Student: The target is Glucose-inhibited division protein B, from Oceanospirillales.

Target sequence: MLGLLTACADPVMERSLDRLVTYQSGYNGRDVITEGTVRMFDDPLHYWIEDAQLNRVAIEPAALVADHVGERVRVQGRFMVNRDGGRLIRASEVTLAED

Starting antibody Fv, numbered sequentially along each chain: VH: QVQLQESGPGLVAPSQSLSITCTVSGFPLANAIINWVRQPPGKGLEWLGMIGVLGKTTYNSALKSRLSISKDNSKSQVFLKMNSLHTDDTARYYCARQNYIGFNYWGQGTTVTVSS VL: DIVLTQSPASLSASVGETVTITCRASGNIDNNLAWYQQKQGKSPQLLVYYASKLADGVPSRFSGSGSGTQYSLKINSLQPDDFGSYYCQHLAAKTTFGGGTKLEIK

Predicted structure:
């Protein structure tokens, strides 16, 4: 019988990019769901999502978002803040945002 | 130095197909998003479609049935094909590189005339 | 798909004047609007992105503004080099351009 290895995991928190950016220390290391528009820069190649106020969070792995540039997406993953203040979601799932 | 250059047939007969090649240099095509835009003489810009980093294509809805965009990363080339040409397809055809700010690098464009 | 309506379609002005060109979107585009300048016989060049941010090398006499569905490009103190055509663009997965505004010397 395969047992669950996630028994004490915190609930996934659905939050706006504005809240994730404003309160980033409190969300560091937490599983989140958020939404934004996918953008890219090609020197070096990297991707992020942003809202209309340009709150931004980088997204990895690139393969989950590369086909969504210019689209609004819903991202689920681990939110992390590095020592330089850069924000990242290590995504487990990316889908088009519903409307 | 980033460069894009379009190469096309110049003159094509109606009902035939158009093929244009965009050759890029100064950046790896594999990391780029390339758009196609046309401009009929004396008229405005019309977006045709794009090809993404991983090869996903998106097209202008009014033209989708006649368009095909592809690329060859090893040759640094992007290809536009348009079927069933009309005289209204006479235009200057551009390719352009996109990033988050917009279409920041454009080719010089190539003129295609559709005439009998 | 978003439709962009530019006005005016053409405009005559003198060097030193200030002009404003408008772009109206058929729906909210959340400042995902760019402006391009195209001089006669040349490729378009990016002027403004995110509705109000100037591209590198663009003189400060150009300014973009707006939000929601209503956007404007203002050119203060027109120079001879400013005459040509101007296009707004909704930068999206399906990109659209406005119909253009031709700015001619009076």
């Amino acid at each position: 019988m395969l047992g669950l290895l996630t028994a004490c995991a915190d609930p996934v928190m659905e939050r706006s990019l504005d809240r994730l950016v404003t309160y980033q220390s409190g969300y560091n290391g937490r599983d989140v769901i958020t939404e934004g528009t996918v953008r890219m820069f090609d020197d070096p190649l990297h991707y992020w999502i942003e809202d209309a106020q340009l709150n931004r969070v980088a997204i990895e792995p690139a393969a989950l978002v590369a086909d969504h540039v210019g689209e609004r997406v819903r991202v689920q993953g681990r939110f992390m803040v590095n020592r330089d203040g850069g924000r990242l979601i290590r995504a487990s799932e990316v889908t088009l945002a519903e409307d | 130095q980033v460069q894009l250059q379009e190469s096309g047939p110049g003159l094509v007969a109606p009902s035939q197909s158009l093929s244009i090649t965009c050759t890029v240099s100064g950046f790896p095509l594999a990391n780029a998003i390339i758009n196609w835009v046309r401009q009929p003489p004396g008229k405005g810009l019309e977006w045709l479609g794009m090809i993404g980093v991983l090869g996903k294509t998106t097209y202008n809805s009014a033209l989708k049935s006649r368009l095909s965009i592809s690329k060859d990363n090893s040759k640094s080339q992007v290809f536009l094909k348009m079927n069933s040409l009309h005289t209204d397809d006479t235009a200057r055809y551009y390719c352009a590189r996109q990033n988050y700010i917009g279409f920041n690098y454009w080719g010089q464009g190539t003129t295609v005339t559709v005439s009998s | 798909d978003i439709v962009l309506t530019q006005s005016p379609a053409s405009l005559s002005a003198s060097v030193g004047e200030t002009v404003t060109i408008t772009c109206r979107a058929s729906g909210n585009i959340d400042n995902n609007l760019a402006w391009y300048q195209q001089k006669q016989g040349k490729s378009p060049q990016l002027l403004v992105y995110y509705a109000s941010k100037l591209a590198d090398g663009v003189p400060s006499r150009f300014s973009g503004s707006g939000s929601g569905t209503q956007y404007s490009l203002k050119i203060n103190s027109l120079q001879p080099d400013d005459f040509g055509s101007y296009y707004c663009q909704h930068l999206a997965a399906k990109t659209t351009f406005g119909g253009g505004t031709k700015l001619e010397i009076k």

Every structure and every verdict on binding here comes from computation, not from experiment.

What happens in the first round, with heavy P28S and light N32E?

Tutor: Heavy P28 has no lasting contact with the target, while light N32 hydrogen-bonds to target R39. Predicted affinity falls sharply, and no reliable binding arrangement emerges. Glutamate might seem a natural partner for arginine, but it is longer than asparagine and may not fit. Losing proline could also loosen the heavy-chain loop.

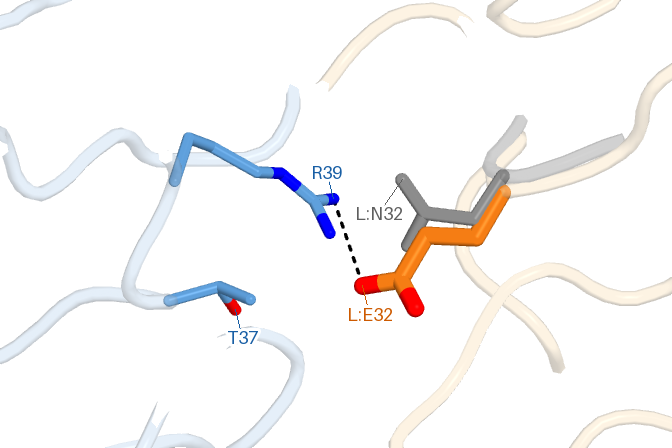
Light N32E is shown near target T37 and R39, with the old side chain gray, the new one orange and the target's residues blue. In every panel, a dashed line is a polar contact in that particular model; a bond that most other predictions lack is treated as absent in the text.

Student: What about heavy K56Y with heavy Y100Q?

Tutor: Heavy K56 hydrogen-bonds to the backbone of target D67 and forms a salt bridge with E71. Heavy Y100 lies against target R39, F41 and W48, and bonds backbone to backbone with M40. The variant is expected to be a much weaker binder and cannot be placed with confidence. Losing the charge, the aromatic ring or both could be responsible.

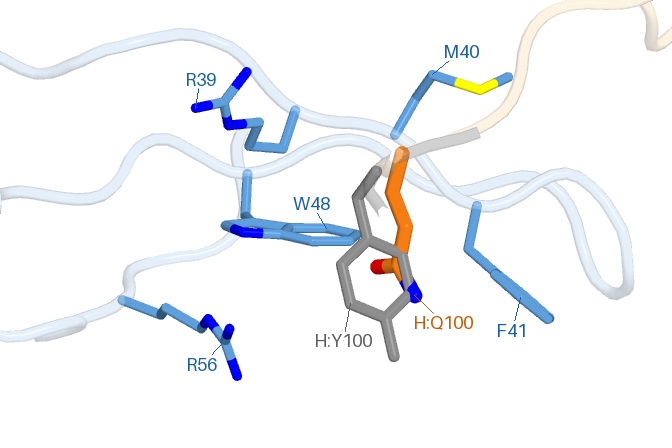
Heavy Y100Q is shown among target R39, M40, F41 and W48.

Student: And light Y50W on its own?

Tutor: Light Y50, in CDR-L2, hydrogen-bonds to target E50 and R56 and rests against L54. The swap is predicted to be very damaging, leaving the docking uncertain. Tryptophan is still aromatic, but it is bulkier and lacks the hydroxyl, so it probably suits this partly charged patch poorly.

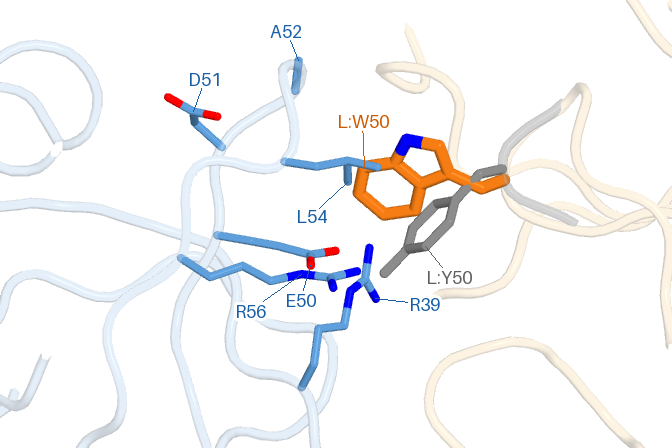
Light Y50W is laid onto the earlier design's pose, near target E50, L54 and R56.

Student: How do heavy I33Y and light A92P fare?

Tutor: Heavy I33 sits against the hydrophobic target residues M40 and V69, and light A92 only grazes target G70. Predicted affinity is lower. The tyrosine hydrogen-bonds to the target backbone at A66, H68 and V69, backbone bonds form between CDR-H2 and target D67, and the proline still just brushes G70. However, heavy position 33 loses its contact with target M40. The new bonds may not repay that loss, though the proline could also contribute.

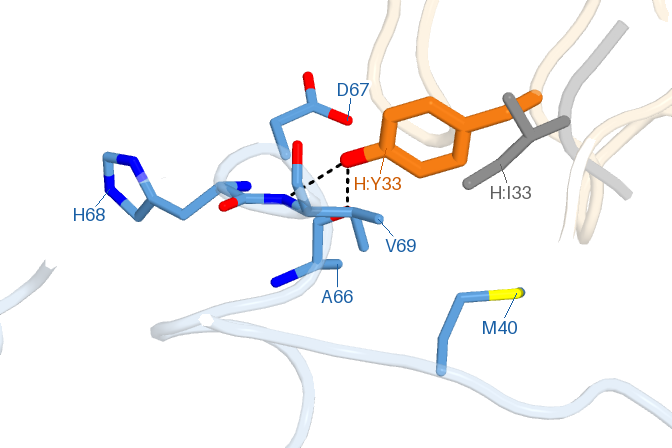
Heavy I33Y is shown with target M40, A66, D67, H68 and V69.

Student: What comes of heavy K56G with light L91D?

Tutor: Heavy K56 engages target D67 and E71, and light L91 skims target R39. This pair is far inferior by the score, with no dependable complex to inspect. Glycine removes a positive side chain and aspartate adds a negative one, which plausibly hurts against a largely acidic site.

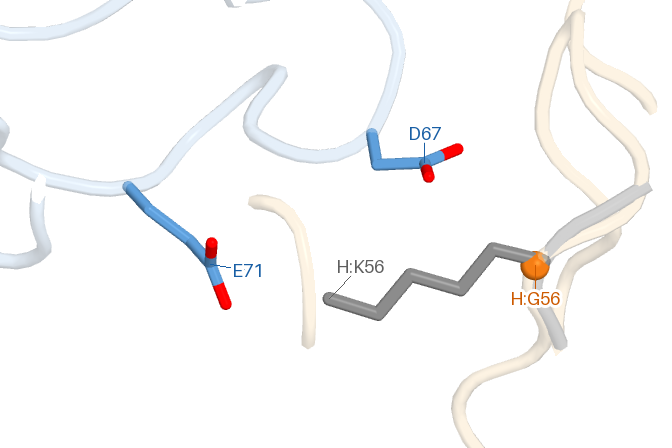
Heavy K56G is overlaid on the earlier design's pose, beside target D67 and E71.

Student: Suppose the swaps are heavy V53K and heavy Y100M?

Tutor: Heavy V53 lightly touches target M40, L45 and Y47, while heavy Y100 meets target R39, F41 and W48. Predicted affinity is far lower, and the binding mode is unresolved. Methionine cannot supply a flat ring, and lysine brings charge toward a greasy patch, so either is a possible cause.

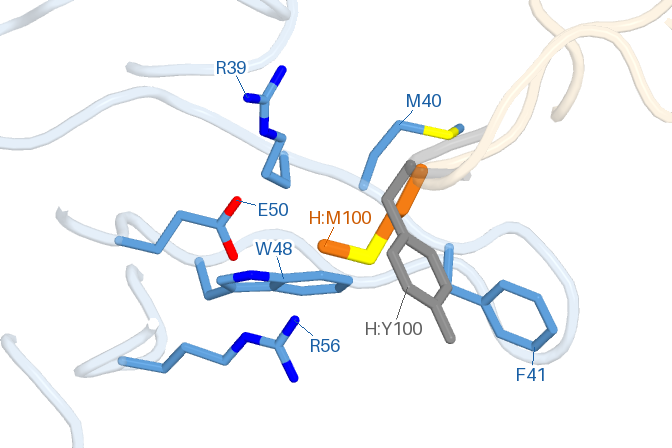
Heavy Y100M is placed on the earlier design's pose, near target R39, M40, F41 and W48.

Student: What about heavy N31V together with heavy L54N?

Tutor: Heavy N31 leans on target L45, and heavy L54 on target A66. The combination is predicted to be strongly damaging and yields no trustworthy placement. Polar asparagine may be a poor replacement for leucine against an alanine, but its effect cannot be separated from the valine's.

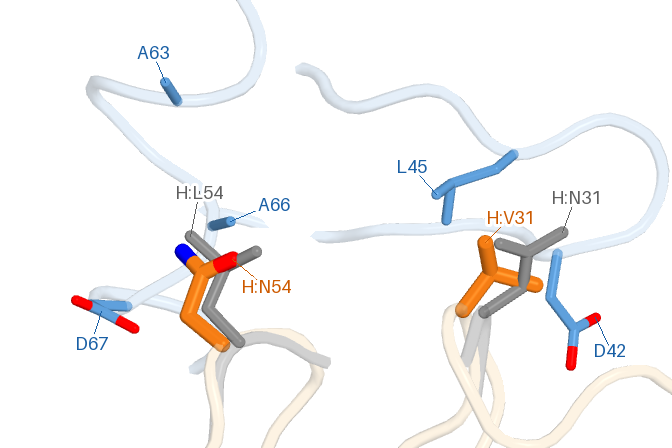
Heavy L54N and N31V are laid onto the earlier design's pose, near target L45, A66 and D67.

Student: How does light Y50F do alongside light A93M?

Tutor: Light Y50 has its hydrogen bonds to target E50 and R56, and light A93 sits against target E71. Predicted affinity falls steeply, and the antibody's position becomes uncertain. Phenylalanine keeps the ring but gives up the bonding hydroxyl, while methionine offers the glutamate no charge partner. Either might matter.

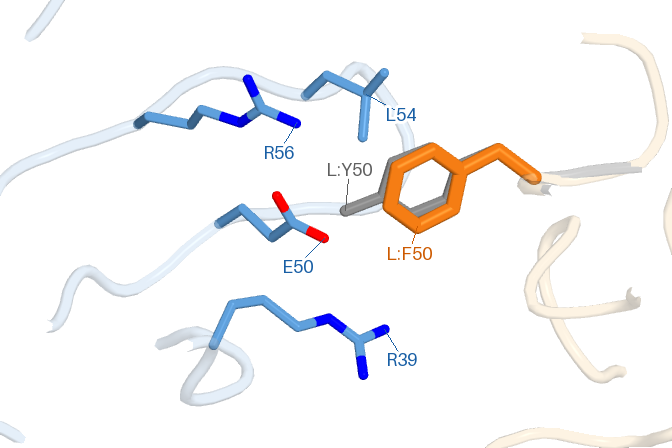
Light Y50F is overlaid on the earlier design's pose, with target R39, E50, L54 and R56.

Student: And light Y50F paired with light K53Y?

Tutor: Light Y50 starts with the same bonds, and light K53 just reaches target L54. The variant is expected to be a weaker binder, so the starting antibody remains the working design. Both new rings touch target L54, and the phenylalanine also meets A52, but the hydrogen bonds are gone. The added nonpolar contact apparently does not make up for them.

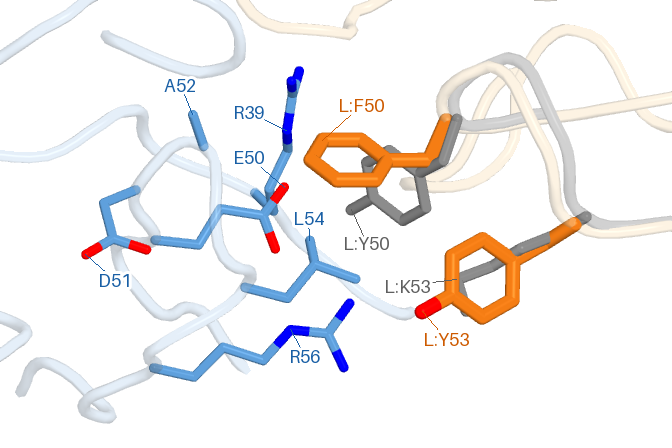
Light Y50F and K53Y are shown near target E50, A52, L54 and R56.

Student: What does heavy G52L do?

Tutor: Heavy G52, in CDR-H2, makes no consistent contact with the target. The swap is predicted to be advantageous and enters the working design. Leucine rests against target D67, probably filling space that glycine leaves empty. The gain comes even though heavy K56 loses its salt bridge to target E71, light A93 eases away from that glutamate, and light Y50 loses its bond to target R56.

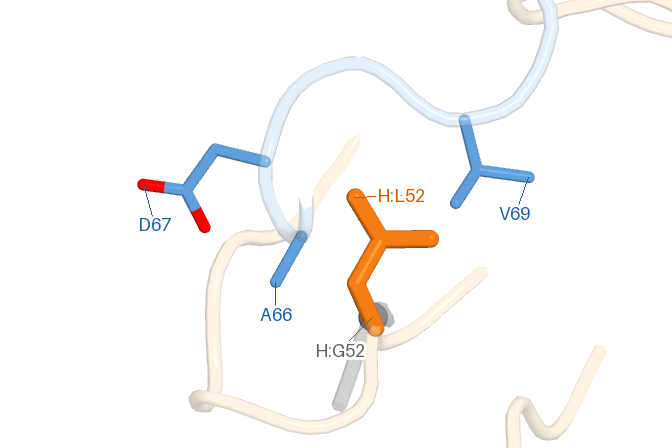
Heavy G52L is shown beside target A66, D67 and V69.

Student: With that leucine in place, what about heavy N99V and heavy Y100V?

Tutor: Both CDR-H3 residues touch target F41, and heavy Y100 also contacts target R39, W48 and the M40 backbone. The result is far inferior to the working design by the score. Both valines still reach F41, but the tyrosine's other contacts disappear. A short, branched side chain seems unable to cover this surface. Glutamine and methionine at heavy 100 also accompany large predicted losses, although each comes with a second swap.

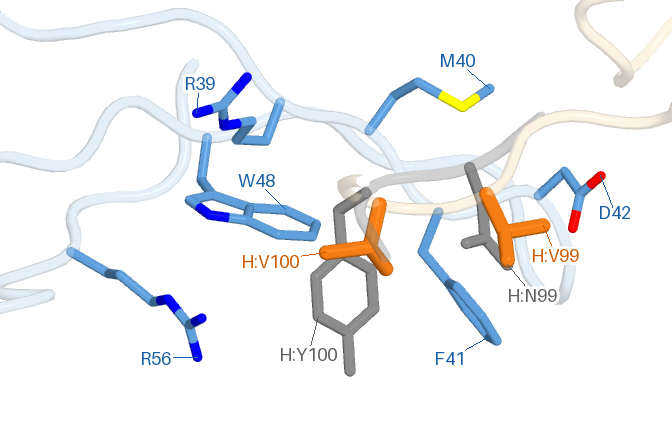
Heavy Y100V and N99V are shown with target R39, M40, F41 and W48.

Student: What if heavy I33Y is the only swap?

Tutor: Heavy I33 still nestles against target M40 and V69. Predicted affinity is much lower, and no convincing complex forms in the prediction. This time the tyrosine is isolated as the cause, at least with heavy L52 present. It is probably too large for a spot that suits a compact hydrophobic residue.

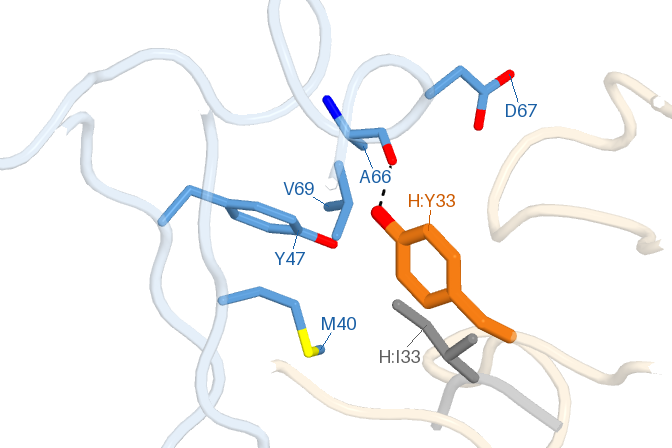
Heavy I33Y is shown near target M40, Y47, D67 and V69.

Student: How about heavy T58V with light A93R?

Tutor: Heavy T58 has no persistent target contact, and light A93 now only brushes target V69, G70 and E71. Predicted affinity rises, and both swaps join heavy G52L in the working design. The arginine forms a salt bridge with target E71, lies along G70 and hydrogen-bonds to the backbones of D67 and V69. Meanwhile, heavy K56 gives up its bond to target D67, and heavy Y100 its contact with target R39. Arginine's reach and charge are the likelier explanation, since the valine stays off the target, but neither swap is tested alone.

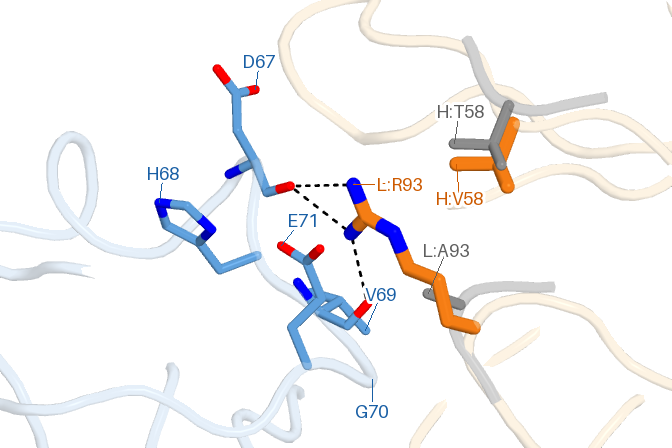
Light A93R and heavy T58V are shown with target D67, V69, G70 and E71.

Student: What follows from heavy N99G?

Tutor: In the working design, heavy N99 touches target F41 and hydrogen-bonds to D42. The swap is predicted to be severely damaging. Glycine keeps neither contact, and neighbouring heavy Y100 trades target F41 and the M40 backbone bond for R39 and E50. Light D30 also leaves target A52. This suggests the asparagine helps hold CDR-H3 in position.

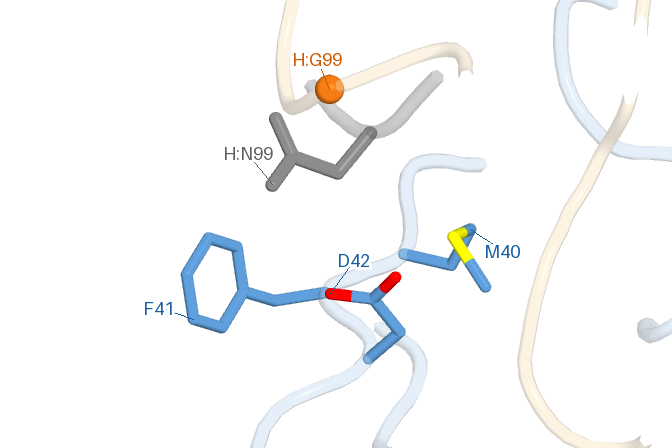
Heavy N99G is shown beside target M40, F41 and D42.

Student: And heavy L54K with light Y50M?

Tutor: Heavy L54 contacts target A66, while light Y50 now hydrogen-bonds to the backbone of target A52 and touches target L54. The variant is expected to be a far weaker binder. Lysine still meets target A66 and methionine still meets target L54, but the hydrogen bond is lost. That fits a role for the tyrosine's hydroxyl, though putting a charge against alanine may also be costly.

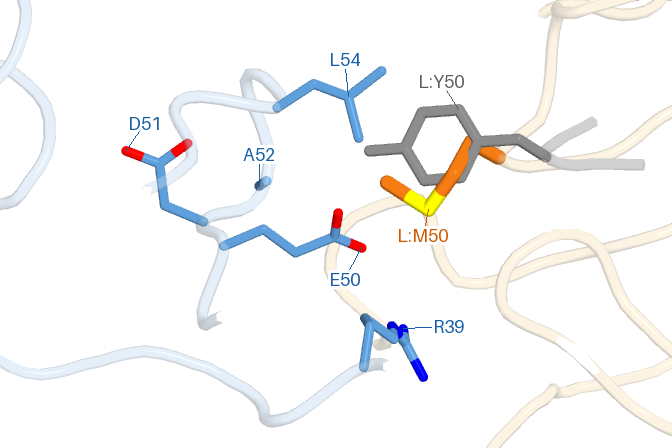
Light Y50M is shown near target E50, A52 and L54.

Student: Which design comes out best overall?

Tutor: The one carrying heavy G52L, heavy T58V and light A93R. It is far superior to the start by the score, and its interface is predicted with confidence.

Final sequence: VH: QVQLQESGPGLVAPSQSLSITCTVSGFPLANAIINWVRQPPGKGLEWLGMILVLGKTVYNSALKSRLSISKDNSKSQVFLKMNSLHTDDTARYYCARQNYIGFNYWGQGTTVTVSS VL: DIVLTQSPASLSASVGETVTITCRASGNIDNNLAWYQQKQGKSPQLLVYYASKLADGVPSRFSGSGSGTQYSLKINSLQPDDFGSYYCQHLARKTTFGGGTKLEIK

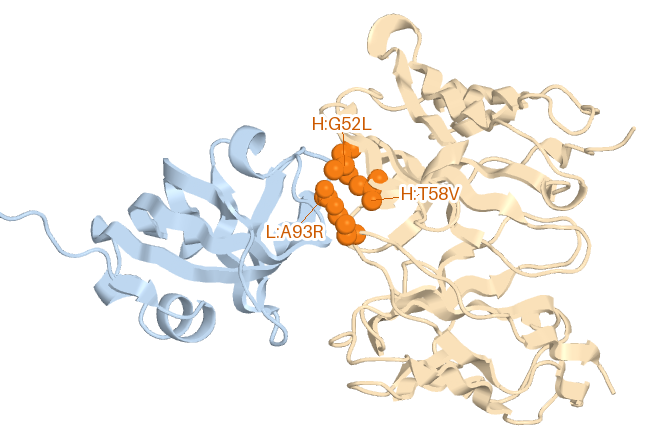
The whole final complex is shown with the target pale blue, the binder pale orange and the side chains that differ from the start as orange spheres.

Student: So what does this target want from a binder?

Tutor: The predictions favor an aromatic ring at heavy 100 against target F41 and W48, with a backbone bond to M40. Beside it, heavy N99 and R97 give target D42 a hydrogen bond and a salt bridge. Aliphatic side chains suit heavy 33 against target M40 and V69, heavy 52 against target D67, and probably heavy 53 and 54 against target L45 and A66.

On the light chain, they favor tyrosine at 50, keep asparagine at 32 for target R39, and point to arginine at 93 for target E71 and the nearby backbone.

They disfavor tyrosine at heavy 33, glycine at heavy 99 and tryptophan at light 50. Paired swaps also caution, less directly, against removing the heavy Y100 ring, the light Y50 hydroxyl or the heavy K56 side chain, and against polar or charged residues at heavy 53 and 54.